# Shaping a minibinder for 7-cyano-7-deazaguanine synthase

Target, from land plant 7-cyano-7-deazaguanine synthase: MAGPSSVVLMSGGIESAVLLYNWRSSSALLHPLYINYGQRGAAMEERASDKICNNLGLELSRIDMSAVGNKFRELQHGAKSFVPLPHRNLVILGLAASYASQVGSSKVALGLNKDDLGSYSSASQNFMDSFRSTAASLEPPVTLIAPLSHFTKAEVIRLGKRLGVPFADTYSCMVGRPVHCGRCHQDHDPEQK

Starting binder, 63 residues: SRERIIRDLKAALAEYHAEVERVAAKGRKPTPEEEARLDRMLKDVMNRFLRAVFRGEIEVDDL

Structure prediction before any mutation:
Amino acid sequence: MAGPSSVVLMSGGIESAVLLYNWRSSSALLHPLYINYGQRGAAMEERASDKICNNLGLELSRIDMSAVGNKFRELQHGAKSFVPLPHRNLVILGLAASYASQVGSSKVALGLNKDDLGSYSSASQNFMDSFRSTAASLEPPVTLIAPLSHFTKAEVIRLGKRLGVPFADTYSCMVGRPVHCGRCHQDHDPEQK
Amino acid sequence: SRERIIRDLKAALAEYHAEVERVAAKGRKPTPEEEARLDRMLKDVMNRFLRAVFRGEIEVDDL
């Protein structure tokens, strides 16, 4: 009998790493997924995600749609944007749900913490609720979950330290710098001081 | 059972938050012993919750 499984949408950040480390110990079918949609940080996010997966003996799945992002930048007539797609969450989450069905998983897990969700506008909250309902209506259904939603960033970091998450390998190490610096403590979230 | 798991997790989380508030009310940095206690309480509830969610024993919104 197959055990539980989930897609984990990887950002290269601490939250998705904590989910993988916690869940990997349960001998689960984990499907870490990284989506490149043309964002400027894509190479570093992907490298960080890949290192985290390699540490756990997992293979990172990659979807490269950067050509779409590049096309959208051309339509902006040279305008520079770190995030090239309008409505990117709709596109990214739809792709993640499609991927989940492809690999036979009914779940997509997001690395959103309590502070992230607390900063959402009413419009953003309404979108996530509507998308969750839409995903649940698919055949087969897909359940979108945010397992860290009850915990603050600081609490997630504390759990990550216990689990042995190598924060130096993550690129949301507070700053998202292009160089792996090991200086998250120098650029701490002010609450860490 | 699902109901027992939820009840136990809610109680553990409530105990953790109460301890956070108790330590914060002192108006000083937590002692190493207080930090260790808070750390153990947090890790216990988070690990149990995340694993229960993954195993399908509970859902995220149950907490």

The target site combines nonpolar residues (Trp23, Ile145, Pro147, Leu148, Phe151, Leu159), polar ones (Asn22, Ser25, His150) and charged ones (Glu155, Arg158, Arg162). The binder initially meets it with its second helix and the following loop. All structures here are computed, and every verdict on binding is inferred from them rather than measured.

Each design modifies the reference, meaning the best design so far.

## 1. His17Arg

Problem: What does His17Arg, in the binder's first helix, do?

Solution: Predicted affinity rises, and this design becomes the reference. Histidine only grazes target Glu155, whereas arginine forms a salt bridge with it and a hydrogen bond to the target's His150 backbone. These gains apparently outweigh the nearby positive charge of target Lys114.

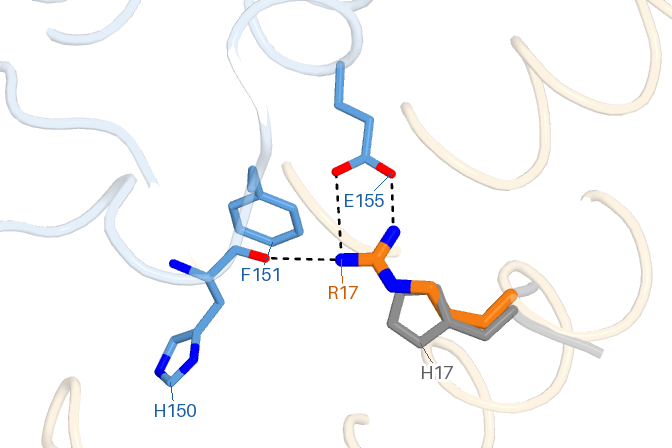
His17Arg, with the old side chain gray, the new one orange, and target His150, Phe151 and Glu155 blue. Here and below, any dashes link polar atoms that lie close in one sampled model; the discussion ignores those that don't recur across predictions.

## 2. Glu35Asp and Lys43His

Problem: How do Glu35Asp and Lys43His fare together in the second helix?

Solution: They are predicted to improve binding, and both are kept. Glu35 has no lasting target contact, but the shorter Asp35 pairs with target Arg158. His43 rests against target Leu159 and Arg162, as lysine does. The new salt bridge may help, as may less positive charge beside Arg162, but neither replacement is tested alone.

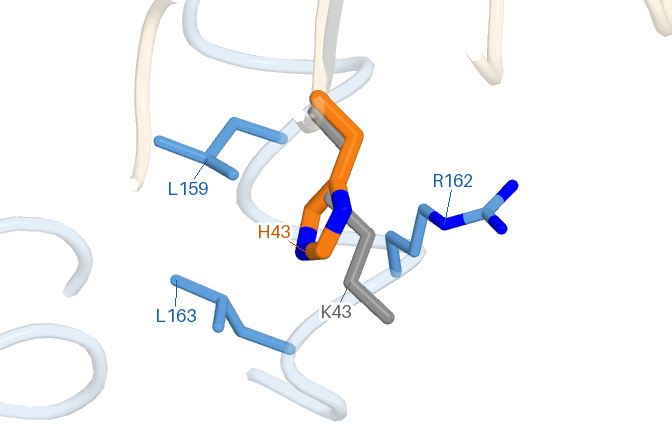
Lys43His beside target Leu159, Arg162 and Leu163.

## 3. Val60Arg

Problem: What follows from Val60Arg in the binder's terminal loop?

Solution: Predicted affinity falls, so valine stays. It nestles against target Ile145, Ala146 and Pro147. Arginine instead touches target Ser149 and forms a salt bridge with Asp129, close to the positive Arg132. That pairing probably cannot repay the lost nonpolar contact and added repulsion.

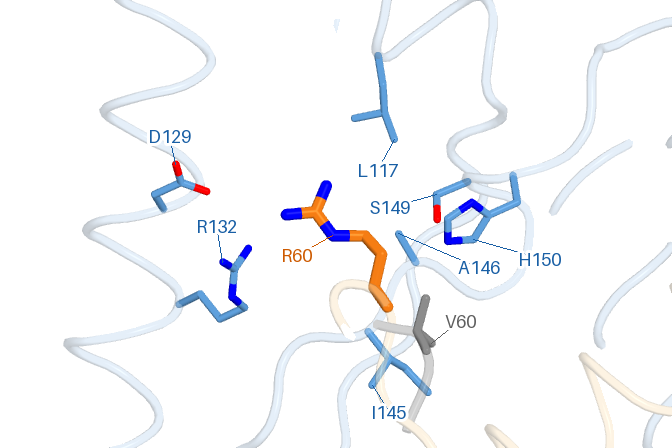
Val60Arg among target Asp129, Arg132, Ile145 and Ser149.

## 4. Arg51Gln

Problem: Does Arg51Gln, in the second helix, make a difference?

Solution: Predicted affinity holds about steady, and the reference stands. Arginine skims target Asn22 and Ser25, while glutamine hydrogen-bonds to both and to Ser26. Such bonds may simply replace bonds to water, bringing little net gain.

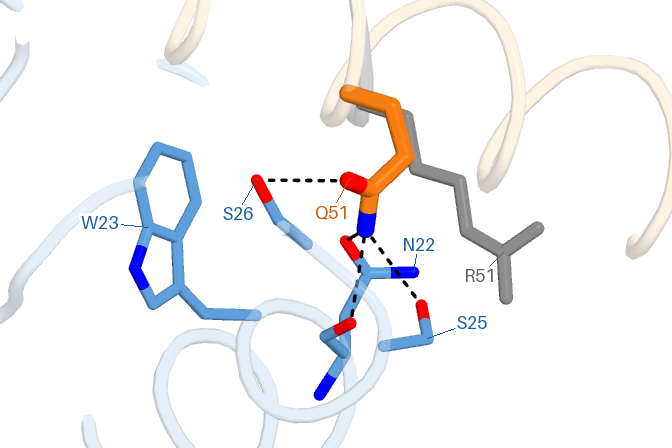
Arg51Gln near target Asn22, Ser25 and Ser26.

## 5. Val53Arg and Leu63Gly

Problem: What happens when Val53Arg in the second helix accompanies Leu63Gly at the binder's end?

Solution: Predicted affinity falls sharply, and neither is kept. Val53 makes a backbone hydrogen bond to target Lys107; arginine instead lies along target Ile145 to Pro147 and bonds to Ala146, Ser149 and His150. Glycine gives up nearly all of leucine's contact with His150. Partly burying a charge and loosening the tail could both be costly, though their shares are unknown.

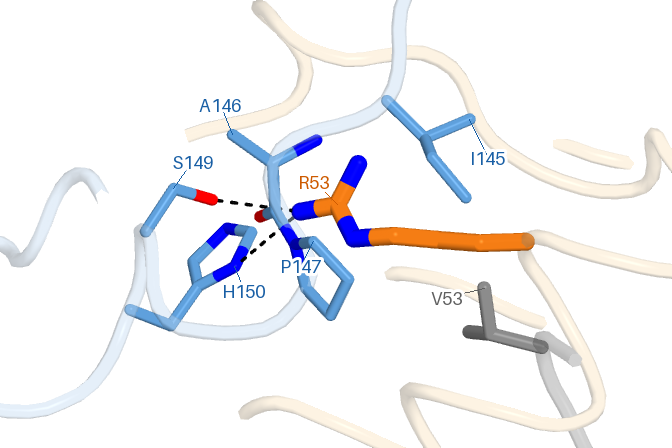
Val53Arg with target Ile145, Ala146, Pro147, Ser149 and His150.

## 6. Val60Phe

Problem: How does the terminal loop take Val60Phe?

Solution: Predicted binding is about the same, so Val60 remains. Phenylalanine retains contact with target Ile145 and Ala146, trades Pro147 for Arg132, and preserves the backbone bond to His150. Alongside Val60Arg, this suggests that nonpolar character matters more here than size.

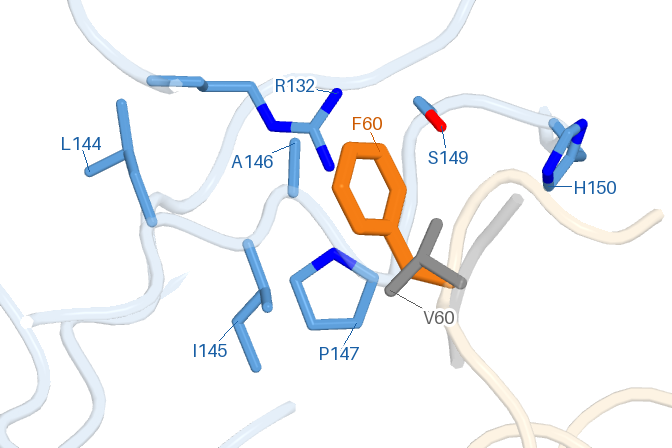
Val60Phe beside target Arg132, Ile145, Ala146 and His150.

## 7. Tyr16Arg and Arg40Gln

Problem: What comes of pairing Tyr16Arg in the first helix with Arg40Gln in the second?

Solution: The pair is predicted to impair binding and is dropped. Tyrosine leans on target Glu155 and hydrogen-bonds to it; arginine loses both interactions and approaches the positive target Arg158. Gln40 bonds to target Arg162, which Arg40 only brushes. Position 16 is the likelier cause, although this design cannot separate them.

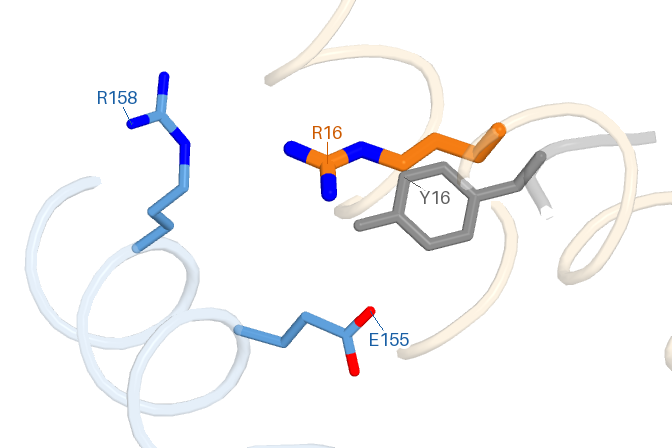
Tyr16Arg near target Glu155 and Arg158.

## 8. Phe49Leu

Problem: What is the effect of Phe49Leu in the second helix?

Solution: Little changes in predicted affinity, and Phe49 stays. Its ring touches target His150 and Phe151, while leucine keeps only Phe151. A smaller nonpolar side chain seems sufficient, though a new salt bridge from binder Asp61 to target Arg132 may offset some loss.

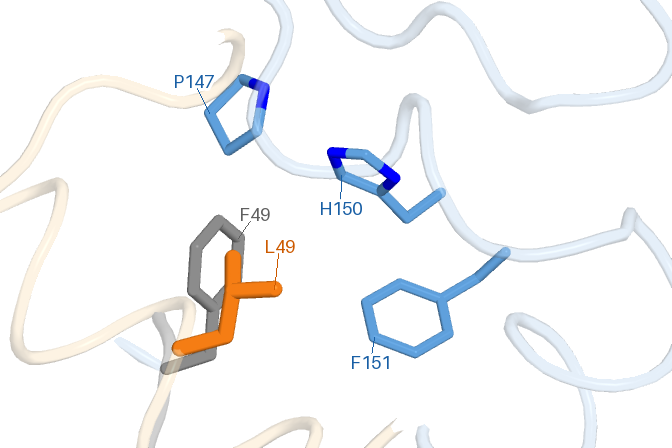
Phe49Leu with target Pro147, His150 and Phe151.

## 9. Asn47His and Phe49Trp

Problem: Where do Asn47His and Phe49Trp, both in the second helix, lead?

Solution: Predicted affinity falls, leaving the reference unchanged. His47 preserves asparagine's hydrogen bond to target Asn22. Trp49 keeps the contacts with target His150 and Phe151 and adds a bond to the Pro147 backbone. However, binder Tyr16 loses its bond to target Glu155, and binder Val60 leaves Pro147. The combined bulk may shift the fit.

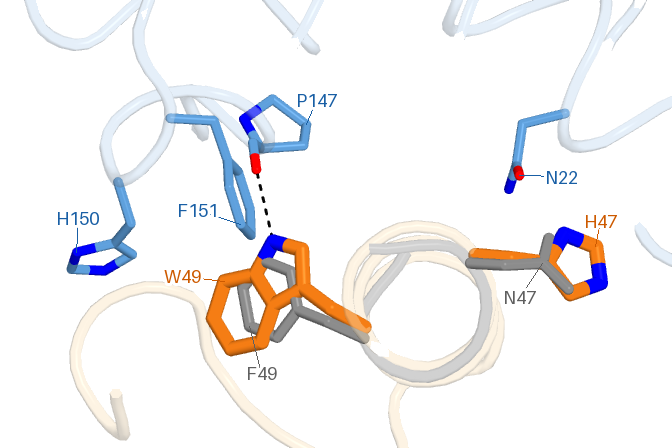
Asn47His and Phe49Trp among target Asn22, Pro147, His150 and Phe151.

## 10. Leu50Ser

Problem: How does the binder respond to Leu50Ser in its second helix?

Solution: This is predicted to impair binding severely, so leucine stays. It fits against target Asn22, Pro147 and Leu148. Serine hydrogen-bonds to Asn22 but loses that packing, and binder Asn47 loses its own bond to Asn22. A small polar group probably leaves this largely nonpolar surface poorly covered.

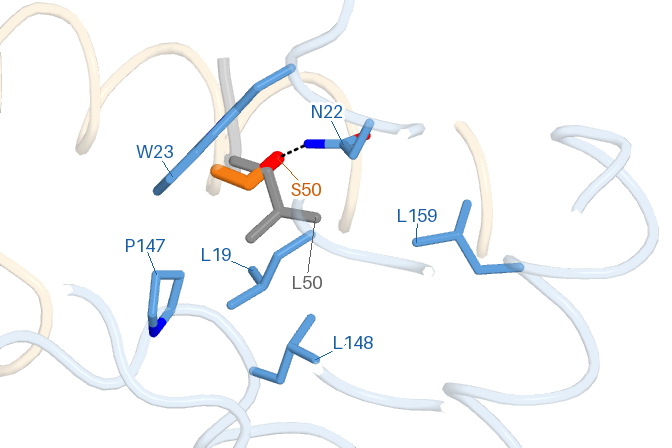
Leu50Ser with target Asn22, Trp23, Pro147 and Leu148.

## 11. Tyr16Asn

Problem: What does Tyr16Asn do in the first helix?

Solution: Predicted affinity falls, and tyrosine is retained. Asparagine makes no stable target contact, apparently being too short to reach target Glu155. This single replacement supports the idea that tyrosine's ring and hydroxyl suit the position.

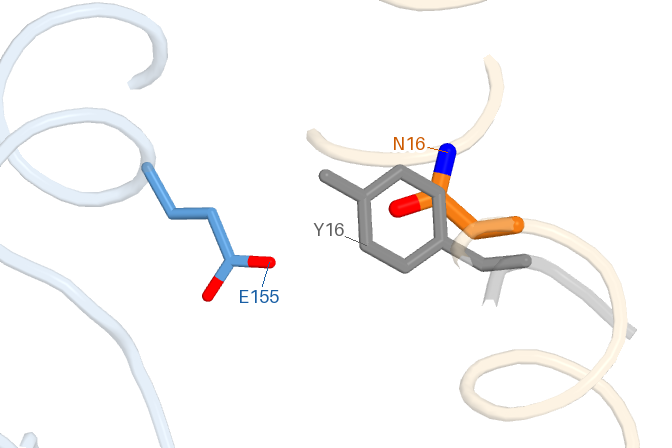
Tyr16Asn and target Glu155.

## 12. Leu63Asn

Problem: What about Leu63Asn at the binder's end?

Solution: It is predicted to impair binding and is set aside. Asparagine exchanges leucine's packing against target His150 for a hydrogen bond, while binder Val60 loses its backbone bond to that histidine. Nonpolar contact may seat the tail better.

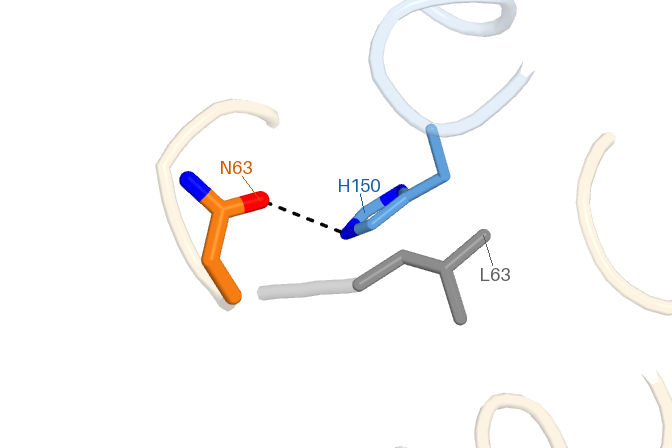
Leu63Asn beside target His150, with the old binder overlaid on the new pose.

## 13. Val53Ala

Problem: How does Val53Ala, in the second helix, compare with the reference?

Solution: Predicted affinity falls, so Val53 remains. Alanine touches target Pro147 but lacks valine's backbone bond to Lys107, and binder Tyr16 parts from target Glu155. Phe49Leu loses the Lys107 bond without penalty, so a wider shift in fit seems the better explanation.

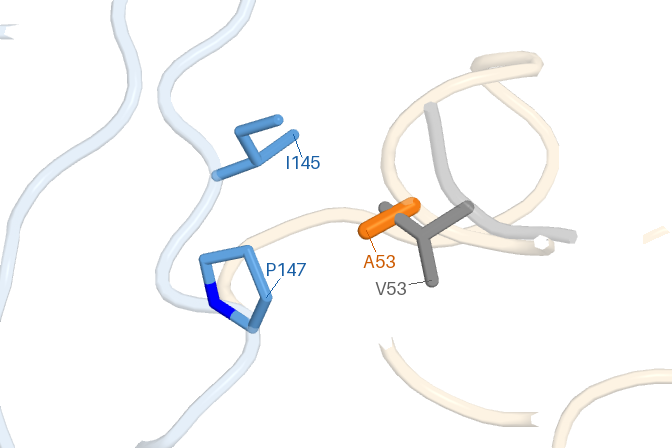
Val53Ala near target Ile145 and Pro147.

## 14. Arg55Asn

Problem: What does Arg55Asn bring, late in the second helix?

Solution: Predicted affinity stays roughly level, and the reference is unchanged. Arginine hardly reaches target Pro4 and Ser26, whereas asparagine hydrogen-bonds to Ser27. As at binder position 51, extra bonds to this serine-rich stretch seem to add little.

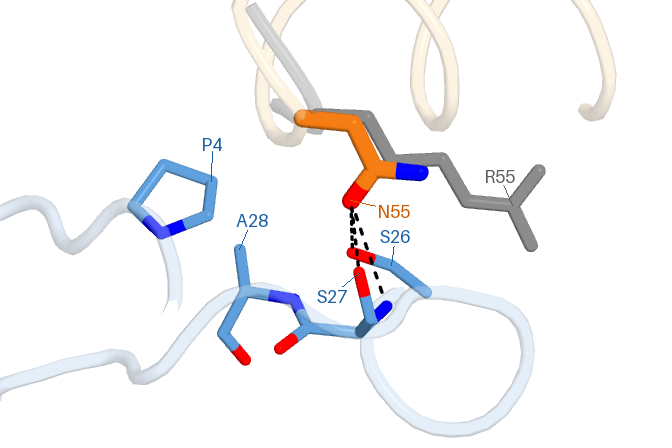
Arg55Asn with target Pro4, Ser26 and Ser27.

## 15. Phe54Ala

Problem: What results from Phe54Ala in the second helix?

Solution: Predicted affinity rises, making this the reference. Phenylalanine contacts target Ser6, Leu19, Trp23 and Pro147, while alanine keeps only Trp23. The contacts do not explain the gain; perhaps the ring crowds the site.

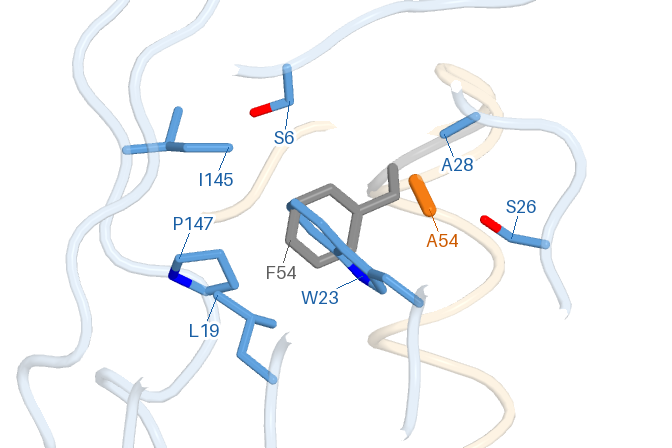
Phe54Ala among target Ser6, Leu19, Trp23 and Pro147.

## 16. Leu13Met and Ala54Gly

Problem: How do Leu13Met in the first helix and Ala54Gly in the second combine?

Solution: Predicted binding is essentially unchanged, and neither is adopted. Methionine settles against target Phe151, which leucine only grazes, while glycine mostly loses alanine's contact with target Trp23. The effects may cancel, or both may be small.

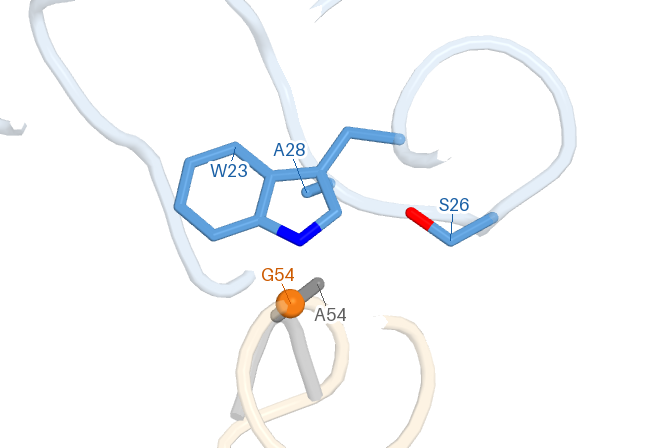
Ala54Gly near target Trp23, Ser26 and Ala28.

## What the target wants

The best design is design 15, carrying His17Arg, Glu35Asp, Lys43His and Phe54Ala. It is predicted to bind far better than the starting binder, and its interface is modelled with confidence.

Final binder: SRERIIRDLKAALAEYRAEVERVAAKGRKPTPEEDARLDRMLHDVMNRFLRAVARGEIEVDDL

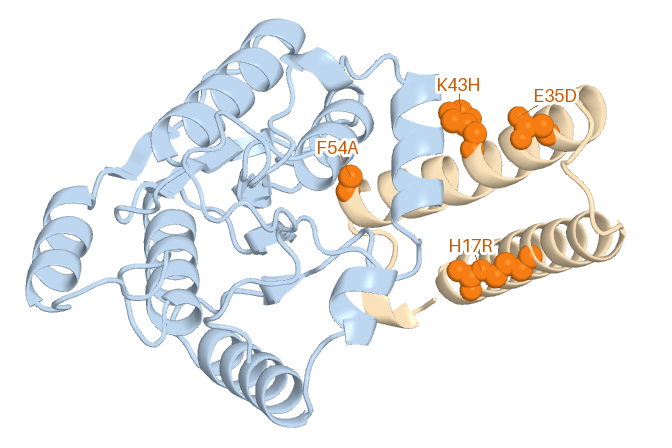
The final complex, with the target pale blue, the binder pale orange and side chains that differ from the start as orange spheres.

The predictions favor a nonpolar center, especially binder Leu50 against target Pro147 and Leu148. Binder Leu42 and Met46 extend the packing but are never varied. Position 49 accepts phenylalanine or leucine, position 60 accepts valine or phenylalanine, and leucine suits position 63. Valine is favored at 53, and a small side chain at 54.

Around this center, they favor binder Tyr16 reaching target Glu155 and binder Arg17 bonding to the target's His150 backbone, although the Arg17 salt bridge is absent from the final model. Binder Asp35 and Asp39 complement the target's Arg158 and Arg162 patch, with Asp35 and His43 supported only as a pair.

The predictions argue against polar replacements at binder positions 50, 60 and 63, against losing Tyr16, and against enlarging 47 and 49 together. Extra hydrogen bonds from 51 or 55 bring no clear predicted benefit.